The target was a YqcC family protein from Neptunicella marina.

Target sequence: MNDKDIYLITKYLLTELERHLVASHKWQIAPLDIHQLNSTAPFSCDVMPFENWLQFIFIPKMHVLVDAKHPLPSNMQLLPMAEQSWAGESNLQALLSVLEQFDLHYAGDNA

Starting minibinder sequence: SAVEAIRVRLEGVLESDEEWKEEPPEGLLEEVADYLIKRYIKDEEEAKRVREELKEIIKELEEEYEERQREREEQQ

Here is the predicted structure of the unmutated complex.
């Protein structure tokens, strides 16, 4: 996949990701509420809910990278993280499909 | 505070770059902070104050990140 296609695809997938996080009730409407943040652990992928990492870390970072056409990361593994984090939940097919599309387009090899 | 909430998220951005072994572009933290402020802080006066307070915090985070990367490269 060439670089121009990946930016367009990523912007689309970021929009779909937010839409499905909201639809699945995994999106915080008021994410800068100080009561919630003052009492929570640091936001890292090891210690926060995966949906919070997507909303507050991944999506903002990727929007910035796409909009400015900065180099994009390689080798995402979002679907495995989601399957582990949301194990036992049903009705997430659309959300998981978006994450799978990220992984497929970012499989690392542009040969 | 909104400043503290954004600081924690900026730390997470740098940690994700380390996890994926990617080099962040110059100015990434400023761009992400601006995204978060524009998206989540609607009051213009609060946004201006938060943006100003974040300037020094971003410098500190970038210096800490660069120090960690130099240490990792020296282990090679």
């Amino acid at each position: 996949m060439n670089d121009k296609d990946i930016y367009l695809i990523t912007k689309y997938l970021l929009t779909e990701l937010e839409r499905h996080l909201v639809a699945s009730h995994k999106w915080q409407i008021a994410p800068l509420d100080i009561h919630q943040l003052n009492s929570t652990a640091p936001f890292s992928c090891d210690v926060m809910p995966f949906e919070n990492w997507l909303q507050f870390i991944f999506i903002p970072k990727m929007h910035v990278l796409v909009d400015a056409k900065h180099p994009l990361p390689s080798n995402m593994q979002l679907l495995p993280m989601a399957e582990q984090s949301w194990a036992g939940e049903s009705n997430l097919q659309a959300l998981l499909s978006v994450l799978e599309q990220f992984d497929l387009h970012y499989a690392g090899d542009n040969a | 505070s909104a400043v503290e909430a954004i600081r924690v998220r900026l730390e997470g951005v740098l940690e994700s770059d380390e996890e994926w072994k990617e080099e962040p572009p110059e100015g990434l933290l400023e761009e992400v902070a601006d995204y978060l402020i524009k998206r989540y802080i609607k009051d213009e006066e609060e946004a201006k104050r938060v943006r100003e307070e974040l300037k020094e915090i971003i410098k500190e985070l970038e210096e800490e990140y660069e120090e960690r990367q130099r240490e990792r490269e020296e282990q090679q």

All structures here were generated by computer, and the effects on binding were predicted from those models rather than measured.

## Variant 1: Ser16Phe

As far as predicted binding went, Ser16Phe was neutral. In the binder's first helix, Ser16 had hydrogen bonded to target Lys61. Phenylalanine instead lay against target Trp53, Phe58, Lys61 and Pro73, while binder Trp20 lost its hold on that same Phe58 and Pro73. The new ring may simply have taken over part of a neighbor's job. The starting design remained the incumbent, the best design so far.

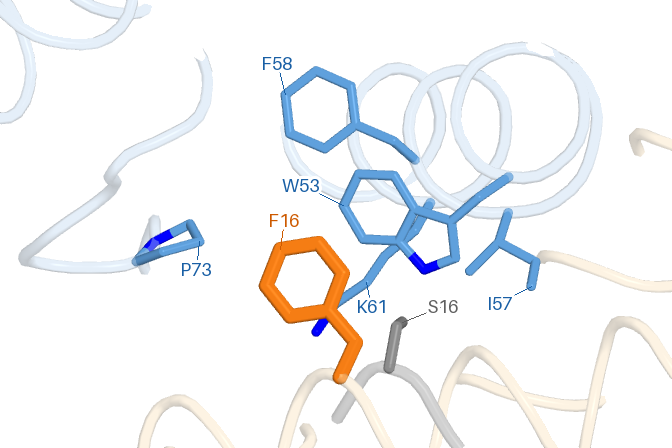
Ser16Phe is shown with the old side chain in gray, the new one in orange, and target Trp53, Ile57, Phe58, Lys61 and Pro73 in blue. Here and below, any dashes link polar atoms that lie close in one sampled model; some don't hold up in repeat predictions, and the text doesn't count them.

## Variant 2: Arg9Asp + Val32Asp

The Arg9Asp + Val32Asp variant was predicted to bind far worse. Arg9, in the first helix, had rested on target Leu37, Phe56 and Ile57, and Val32, in the second, on target Val64. The variant could not be placed reliably on the target and was dropped. Short, charged side chains are costly to bury against such nonpolar surfaces, a likely explanation, though either substitution could have been responsible.

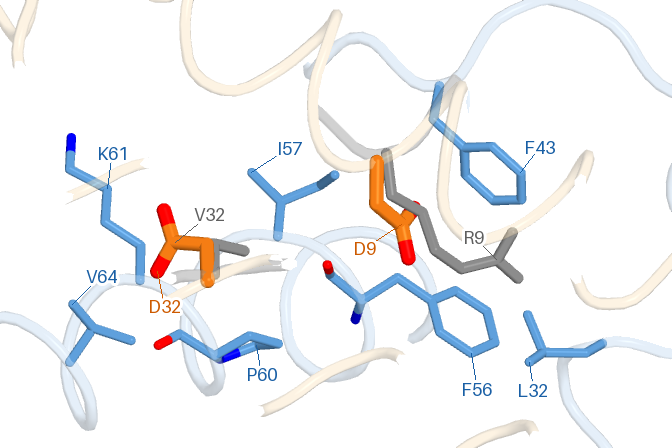
Arg9Asp + Val32Asp is overlaid on the earlier design's pose, near target Leu32, Phe56, Ile57, Pro60 and Val64.

## Variant 3: Tyr35Arg + Leu36Ile

With Tyr35Arg + Leu36Ile, modelled binding suffered. In the second helix, Tyr35 had covered target Pro60 and His63. Arginine kept the histidine contact and formed a salt bridge with target Asp67, but left the proline. Leu36 had also pressed on target Pro60, which isoleucine only grazed. Binder Val32 picked up that proline, while binder Glu31 lost its hydrogen bond to target His70. The new contacts apparently did not repay the losses, and the incumbent stayed.

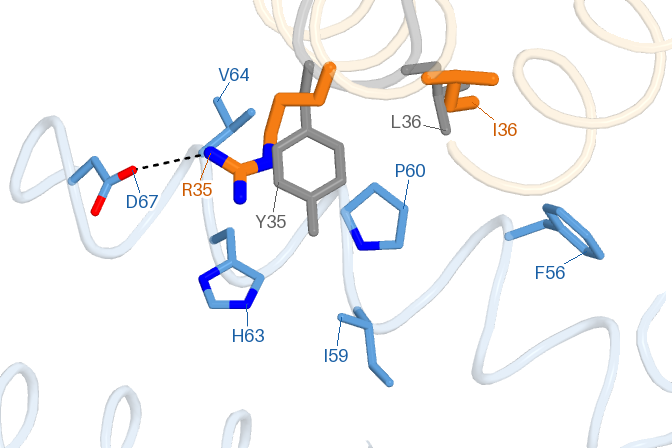
Tyr35Arg + Leu36Ile appears beside target Phe56, Pro60, His63 and Asp67.

## Variant 4: Glu15Asp + Glu22Gln

After Glu15Asp + Glu22Gln, the computed complex seemed about as tightly bound. Glu15, in the first helix, had only brushed target Phe43 and Ser44, and aspartate made no lasting contact. In the following loop, Gln22 stayed against target Pro73 but exchanged glutamate's hydrogen bonds to target Ser74 for ones to target Lys61 and the Pro71 backbone. This looked like an even trade, and neither substitution was kept.

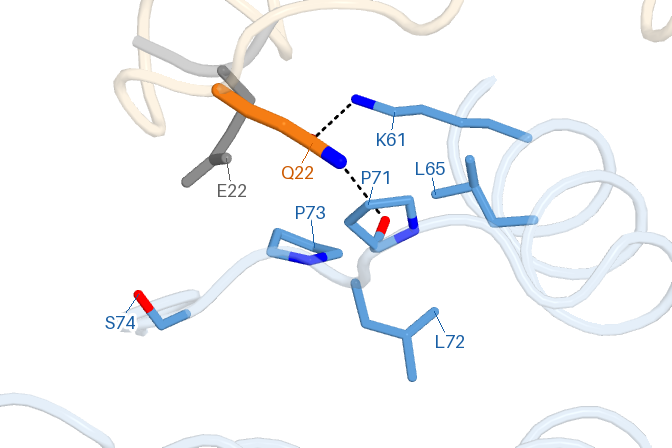
Glu22Gln is drawn with target Lys61, Pro71, Pro73 and Ser74.

## Variant 5: Asp17Ala + Glu53Lys

Asp17Ala + Glu53Lys left the binder about as sticky toward the target in the prediction. Alanine removed the salt bridge between first-helix Asp17 and target Lys61, while position 53, in the third helix, had no regular partner on the target with either charge. The bridge may have been worth little, as is common when water competes for both charges. The incumbent was unchanged.

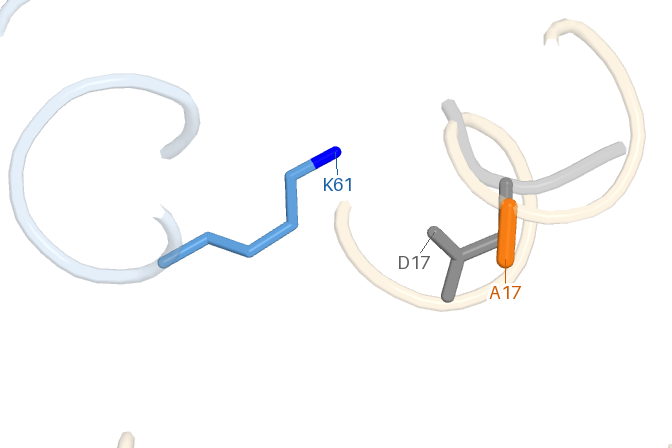
Asp17Ala is shown next to target Lys61.

## Variant 6: Glu31Asp + Lys42Pro

For predicted binding, Glu31Asp + Lys42Pro was beneficial. In the second helix, the shorter Asp31 still leaned on target Val64 but lacked glutamate's hydrogen bond to target His70. Loop position 42 had no persistent target contact before or after. The contacts did not explain the gain, although proline might have stiffened the loop. Both substitutions entered the new incumbent.

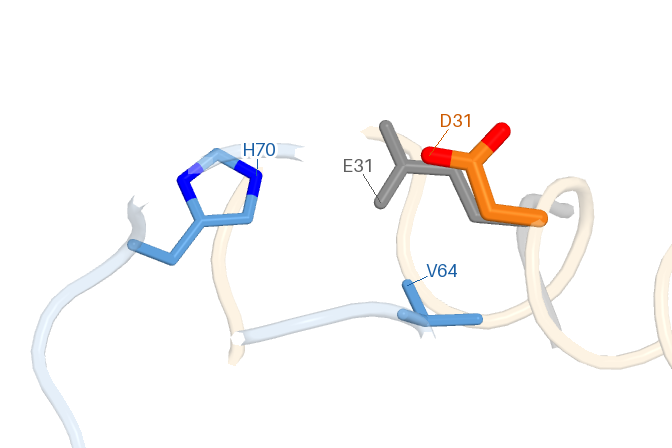
Glu31Asp appears with target Val64 and His70.

## Variant 7: Leu36Lys

The Lys-for-Leu exchange Leu36Lys was expected to bind worse. Like leucine, lysine reached from the second helix to target Pro60, and it added a hydrogen bond to the backbone of target Phe56. However, binder Tyr40 lost a hydrogen bond to target Gln55. Drawing a charged amine out of water into a nonpolar patch probably cost more than the new bond returned, and Leu36 was retained.

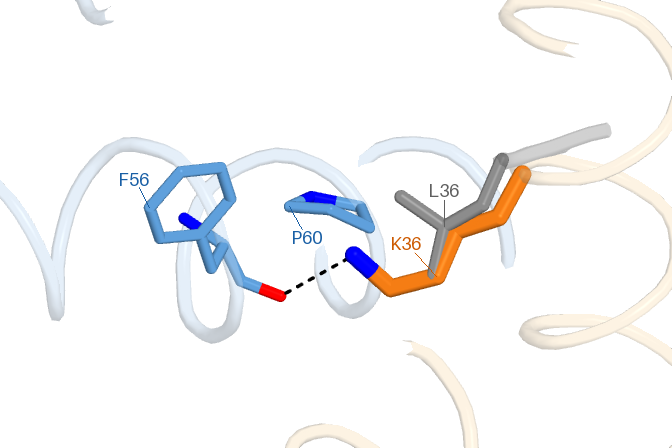
Leu36Lys is drawn beside target Phe56 and Pro60.

## Variant 8: Tyr40Leu

With Tyr40Leu, computed binding was essentially unaffected. At the end of the second helix, tyrosine had touched target Leu32 and Phe56 and hydrogen bonded to Gln55; leucine did none of this. The binder shifted, losing contacts that included its Arg39 salt bridge to target Glu18. Meanwhile its first helix gained contact with target Ile34 and hydrogen bonds to the target backbone at Leu37 and Phe56, which perhaps compensated. The incumbent kept Tyr40.

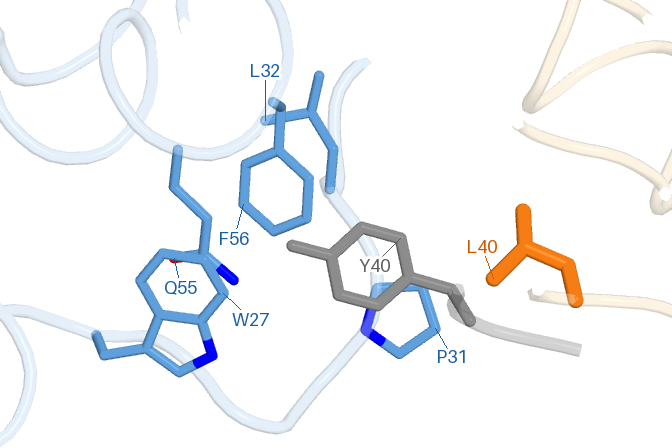
Tyr40Leu is shown among target Trp27, Pro31, Leu32, Gln55 and Phe56.

## Variant 9: Arg9Ala

Arg9Ala made the binder stickier toward the target, according to the prediction. Arginine had stretched across target Leu32, Leu37, Phe56 and Ile57, whereas alanine only skimmed the last two. Lost contact alone could not explain an improvement, but a bulky, charged group may have been a burden on this hydrophobic patch. Ala9 was carried forward in the new incumbent.

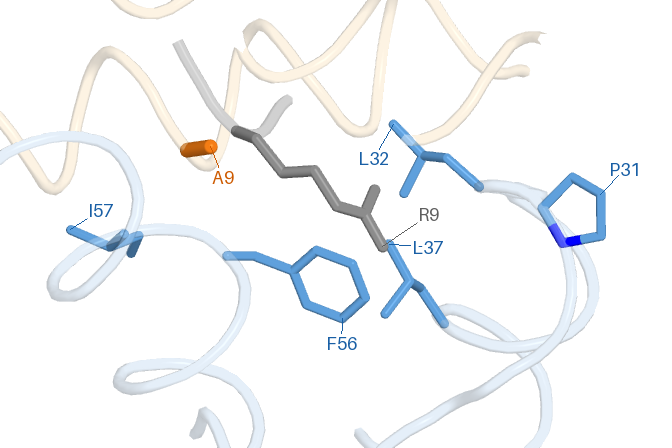
Arg9Ala appears with target Leu32, Leu37, Phe56 and Ile57.

## Variant 10: Ala2Gly + Ser16Leu

In terms of modelled binding, Ala2Gly + Ser16Leu was beneficial. Near the start of the first helix, glycine gave up alanine's faint touch on target Leu32. Leu16 replaced serine's hydrogen bond to target Lys61 with packing against that lysine and target Trp53. Binder Trp20 left Trp53 and gained target Lys61 and Met62, while binder Leu28 lost target Val64.

Unlike phenylalanine earlier, leucine let Trp20 keep target Phe58 and Pro73. That made it the likelier source of the gain, though it was never tested alone. Both substitutions joined the incumbent.

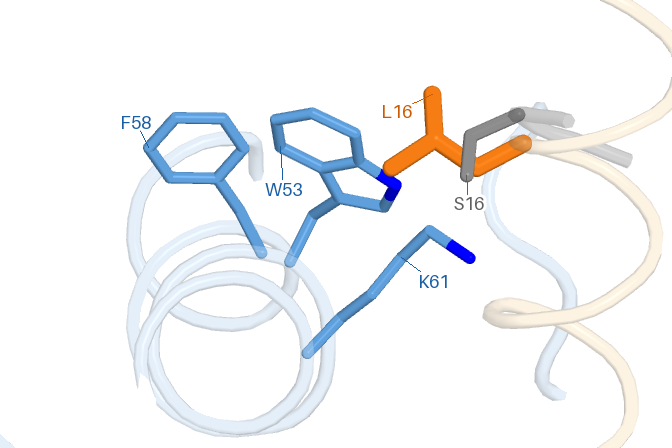
Ser16Leu is drawn against target Trp53, Phe58 and Lys61.

## Variant 11: Leu16Lys + Glu22Arg

The Leu16Lys + Glu22Arg variant was predicted to bind worse. Lys16 held on to target Trp53 but not Lys61, and Arg22 lost glutamate's contact with target Pro73. Binder Trp20 also let go of target Lys61 and Met62, although the backbone of binder Val13 gained a hydrogen bond to that lysine. Added positive charge near the target's own may have disturbed the packing. Both substitutions were discarded.

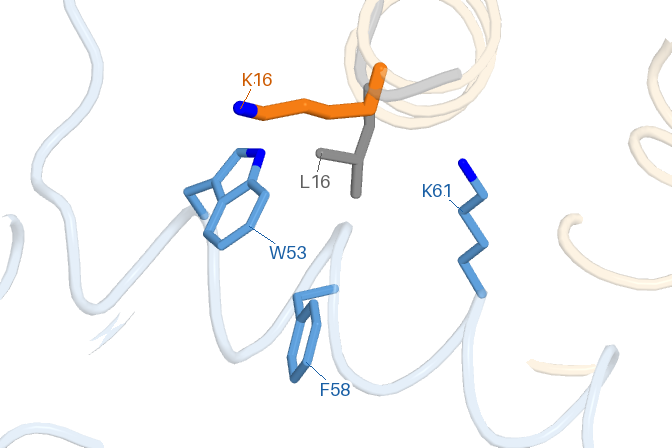
Leu16Lys is shown with target Trp53, Phe58 and Lys61.

## Variant 12: Val32Tyr + Tyr40Phe

With Val32Tyr + Tyr40Phe, predicted binding suffered badly. Where valine had met target Val64, Tyr32 reached target Ile57, Pro60 and Lys61 and hydrogen bonded to the Phe56 backbone. Phe40 lay on target Leu32 and Phe56 but had no hydroxyl to bond with Gln55. Contacts changed elsewhere too, with binder Ala5 leaving target Leu32 and binder Trp20 trading target Lys61 for Asn75. The large ring at 32 may have unsettled the fit, but its effect was not isolated. The incumbent stood.

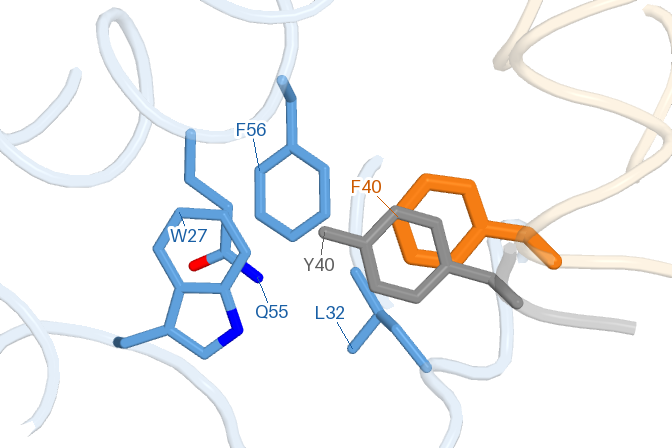
Tyr40Phe appears among target Trp27, Leu32, Gln55 and Phe56.

## Variant 13: Ser1Pro + Ala9Gln

After Ser1Pro + Ala9Gln, the modelled complex seemed roughly as tightly bound. At the binder's tip, proline lost serine's glancing contact with target Ile34. Gln9 reached further than alanine, settling on target Leu32, Phe56 and Ile57 and hydrogen bonding to the Phe56 backbone. Binder Val13 and Glu15 gained hydrogen bonds to target Lys61 and Ser44, respectively. These bonds may merely have replaced ones to water, and the variant was not adopted.

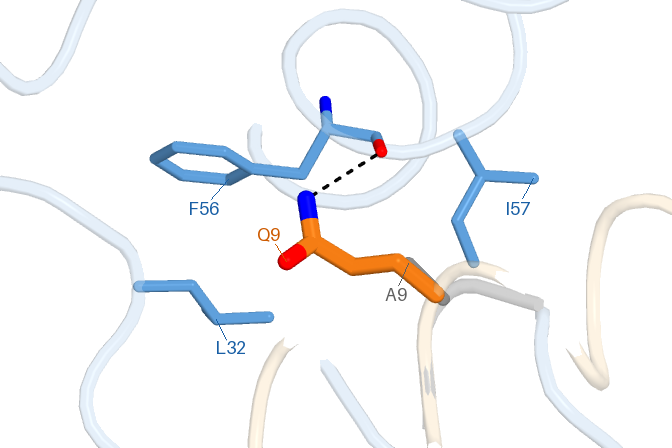
Ala9Gln is drawn with target Leu32, Phe56 and Ile57.

## Variant 14: Asp17Phe + Tyr35Asp

Asp17Phe + Tyr35Asp rendered the binder far less sticky in the prediction. The pair removed both the acid paired with target Lys61 and the ring covering target Pro60 and His63, and no dependable binding arrangement emerged. Since losing Asp17 had been tolerated earlier, Tyr35Asp was the stronger suspect, though a bulky Phe17 could also have interfered. Neither was kept.

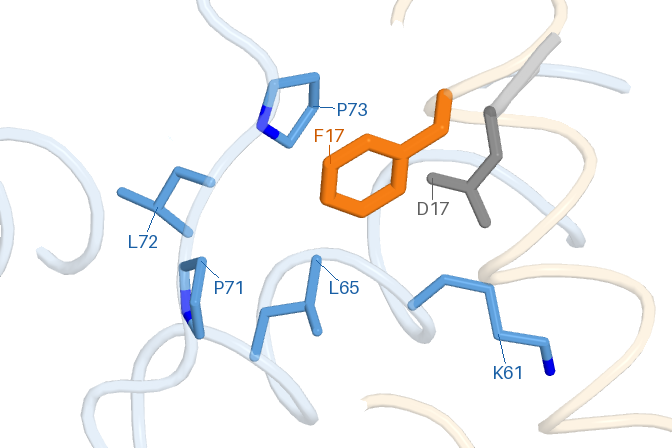
Asp17Phe is shown near target Lys61, Leu65, Pro71, Leu72 and Pro73.

## Variant 15: Val32Trp

As far as computed binding went, Val32Trp was strongly detrimental. Like tyrosine before it, tryptophan left target Val64 for Ile57, Pro60 and Lys61. Binder Trp20 lost target Met62 and engaged Asn75, and binder Glu22 gained a hydrogen bond to the target's Ser74 backbone. Here a large ring at 32 was enough by itself to do the damage, probably because the helix sat too close to the target to accommodate it. Val32 stayed.

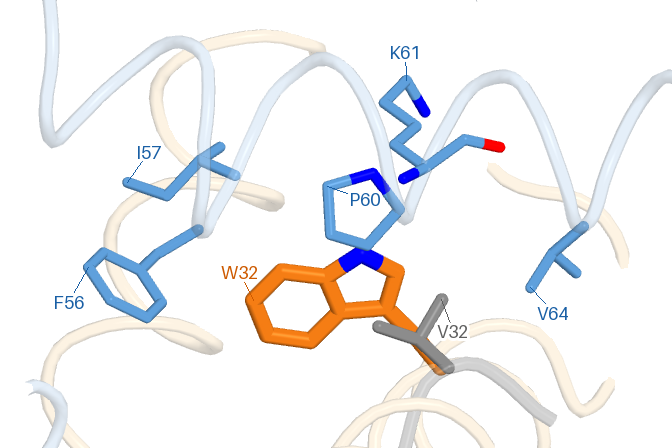
Val32Trp appears beside target Ile57, Pro60, Lys61 and Val64.

## Variant 16: Ser1Thr + Tyr40Ser

The Ser1Thr + Tyr40Ser variant was expected to bind worse. Thr1 moved a marginal contact from target Ile34 to Asp33. Ser40 only brushed target Pro31, giving up tyrosine's contacts with target Gln55 and Phe56, and new packing by binder Trp20, Leu28 and Leu36 did not make up the difference. Leucine had lost those contacts without penalty in an earlier incumbent, so serine's small size or weaker helix preference may have mattered. The incumbent was retained.

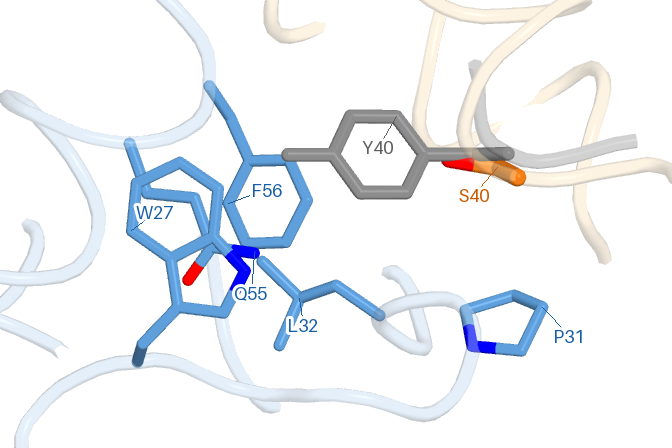
Tyr40Ser is drawn among target Trp27, Pro31, Leu32, Gln55 and Phe56.

## Variant 17: Gly12Asp

With Gly12Asp, modelled binding suffered severely. In the first helix, glycine had made only slight contact with target Ile57, yet with aspartate the binder found no convincing position on the target. Glycine probably allowed a close approach to a nonpolar surface that had no room for a side chain, no tolerance for charge, or both. The substitution was rejected.

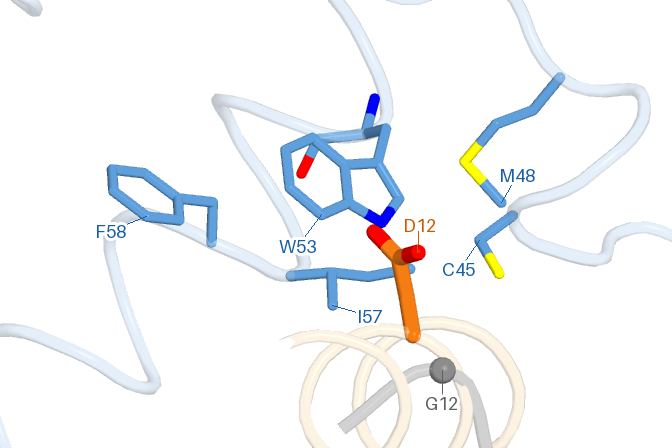
Gly12Asp is overlaid on the earlier design's pose, with target Cys45, Met48, Trp53, Ile57 and Phe58.

## The final design and its lessons

The best design was variant 10, which carried Ala2Gly + Arg9Ala + Ser16Leu + Glu31Asp + Lys42Pro and was predicted to bind far better than the start, with a confidently modelled interface.

Final sequence: SGVEAIRVALEGVLELDEEWKEEPPEGLLEDVADYLIKRYIPDEEEAKRVREELKEIIKELEEEYEERQREREEQQ

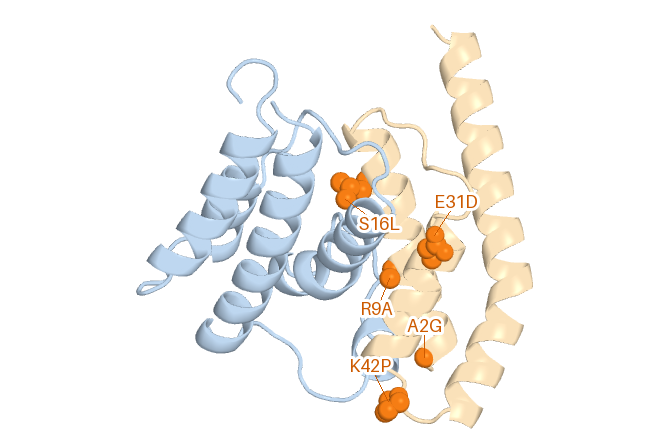
The whole final complex is shown with the target in pale blue, the binder in pale orange, and side chains that differ from the start as orange spheres.

The predictions favored a largely nonpolar binder face against the target's stretch from Trp53 to Leu65. On the binder's first helix, that meant an uncharged residue at 9, such as alanine or glutamine, glycine at 12, and probably a medium-sized hydrophobic residue such as leucine at 16. Beside it, binder Trp20 spanned target Phe58, Lys61, Met62, Pro73 and Met76 and looked central, though it was never substituted.

On the second helix, the predictions favored a compact valine at 32 against target Val64, with an aromatic Tyr35 and an aliphatic Leu36 around target Pro60. Binder position 40 accepted tyrosine or leucine, and the salt bridge from binder Asp17 appeared dispensable.

The clearest things to avoid in the binder were a large ring at 32, aspartate at 12 and lysine at 36, and arginine at 9 was better removed. Paired substitutions also cast doubt on aspartate at 9, charges at 16, 32 and 35, and serine at 40. Overall, the predictions favored side chains sized to fit the target's hydrophobic surface over extra hydrogen bonds or salt bridges.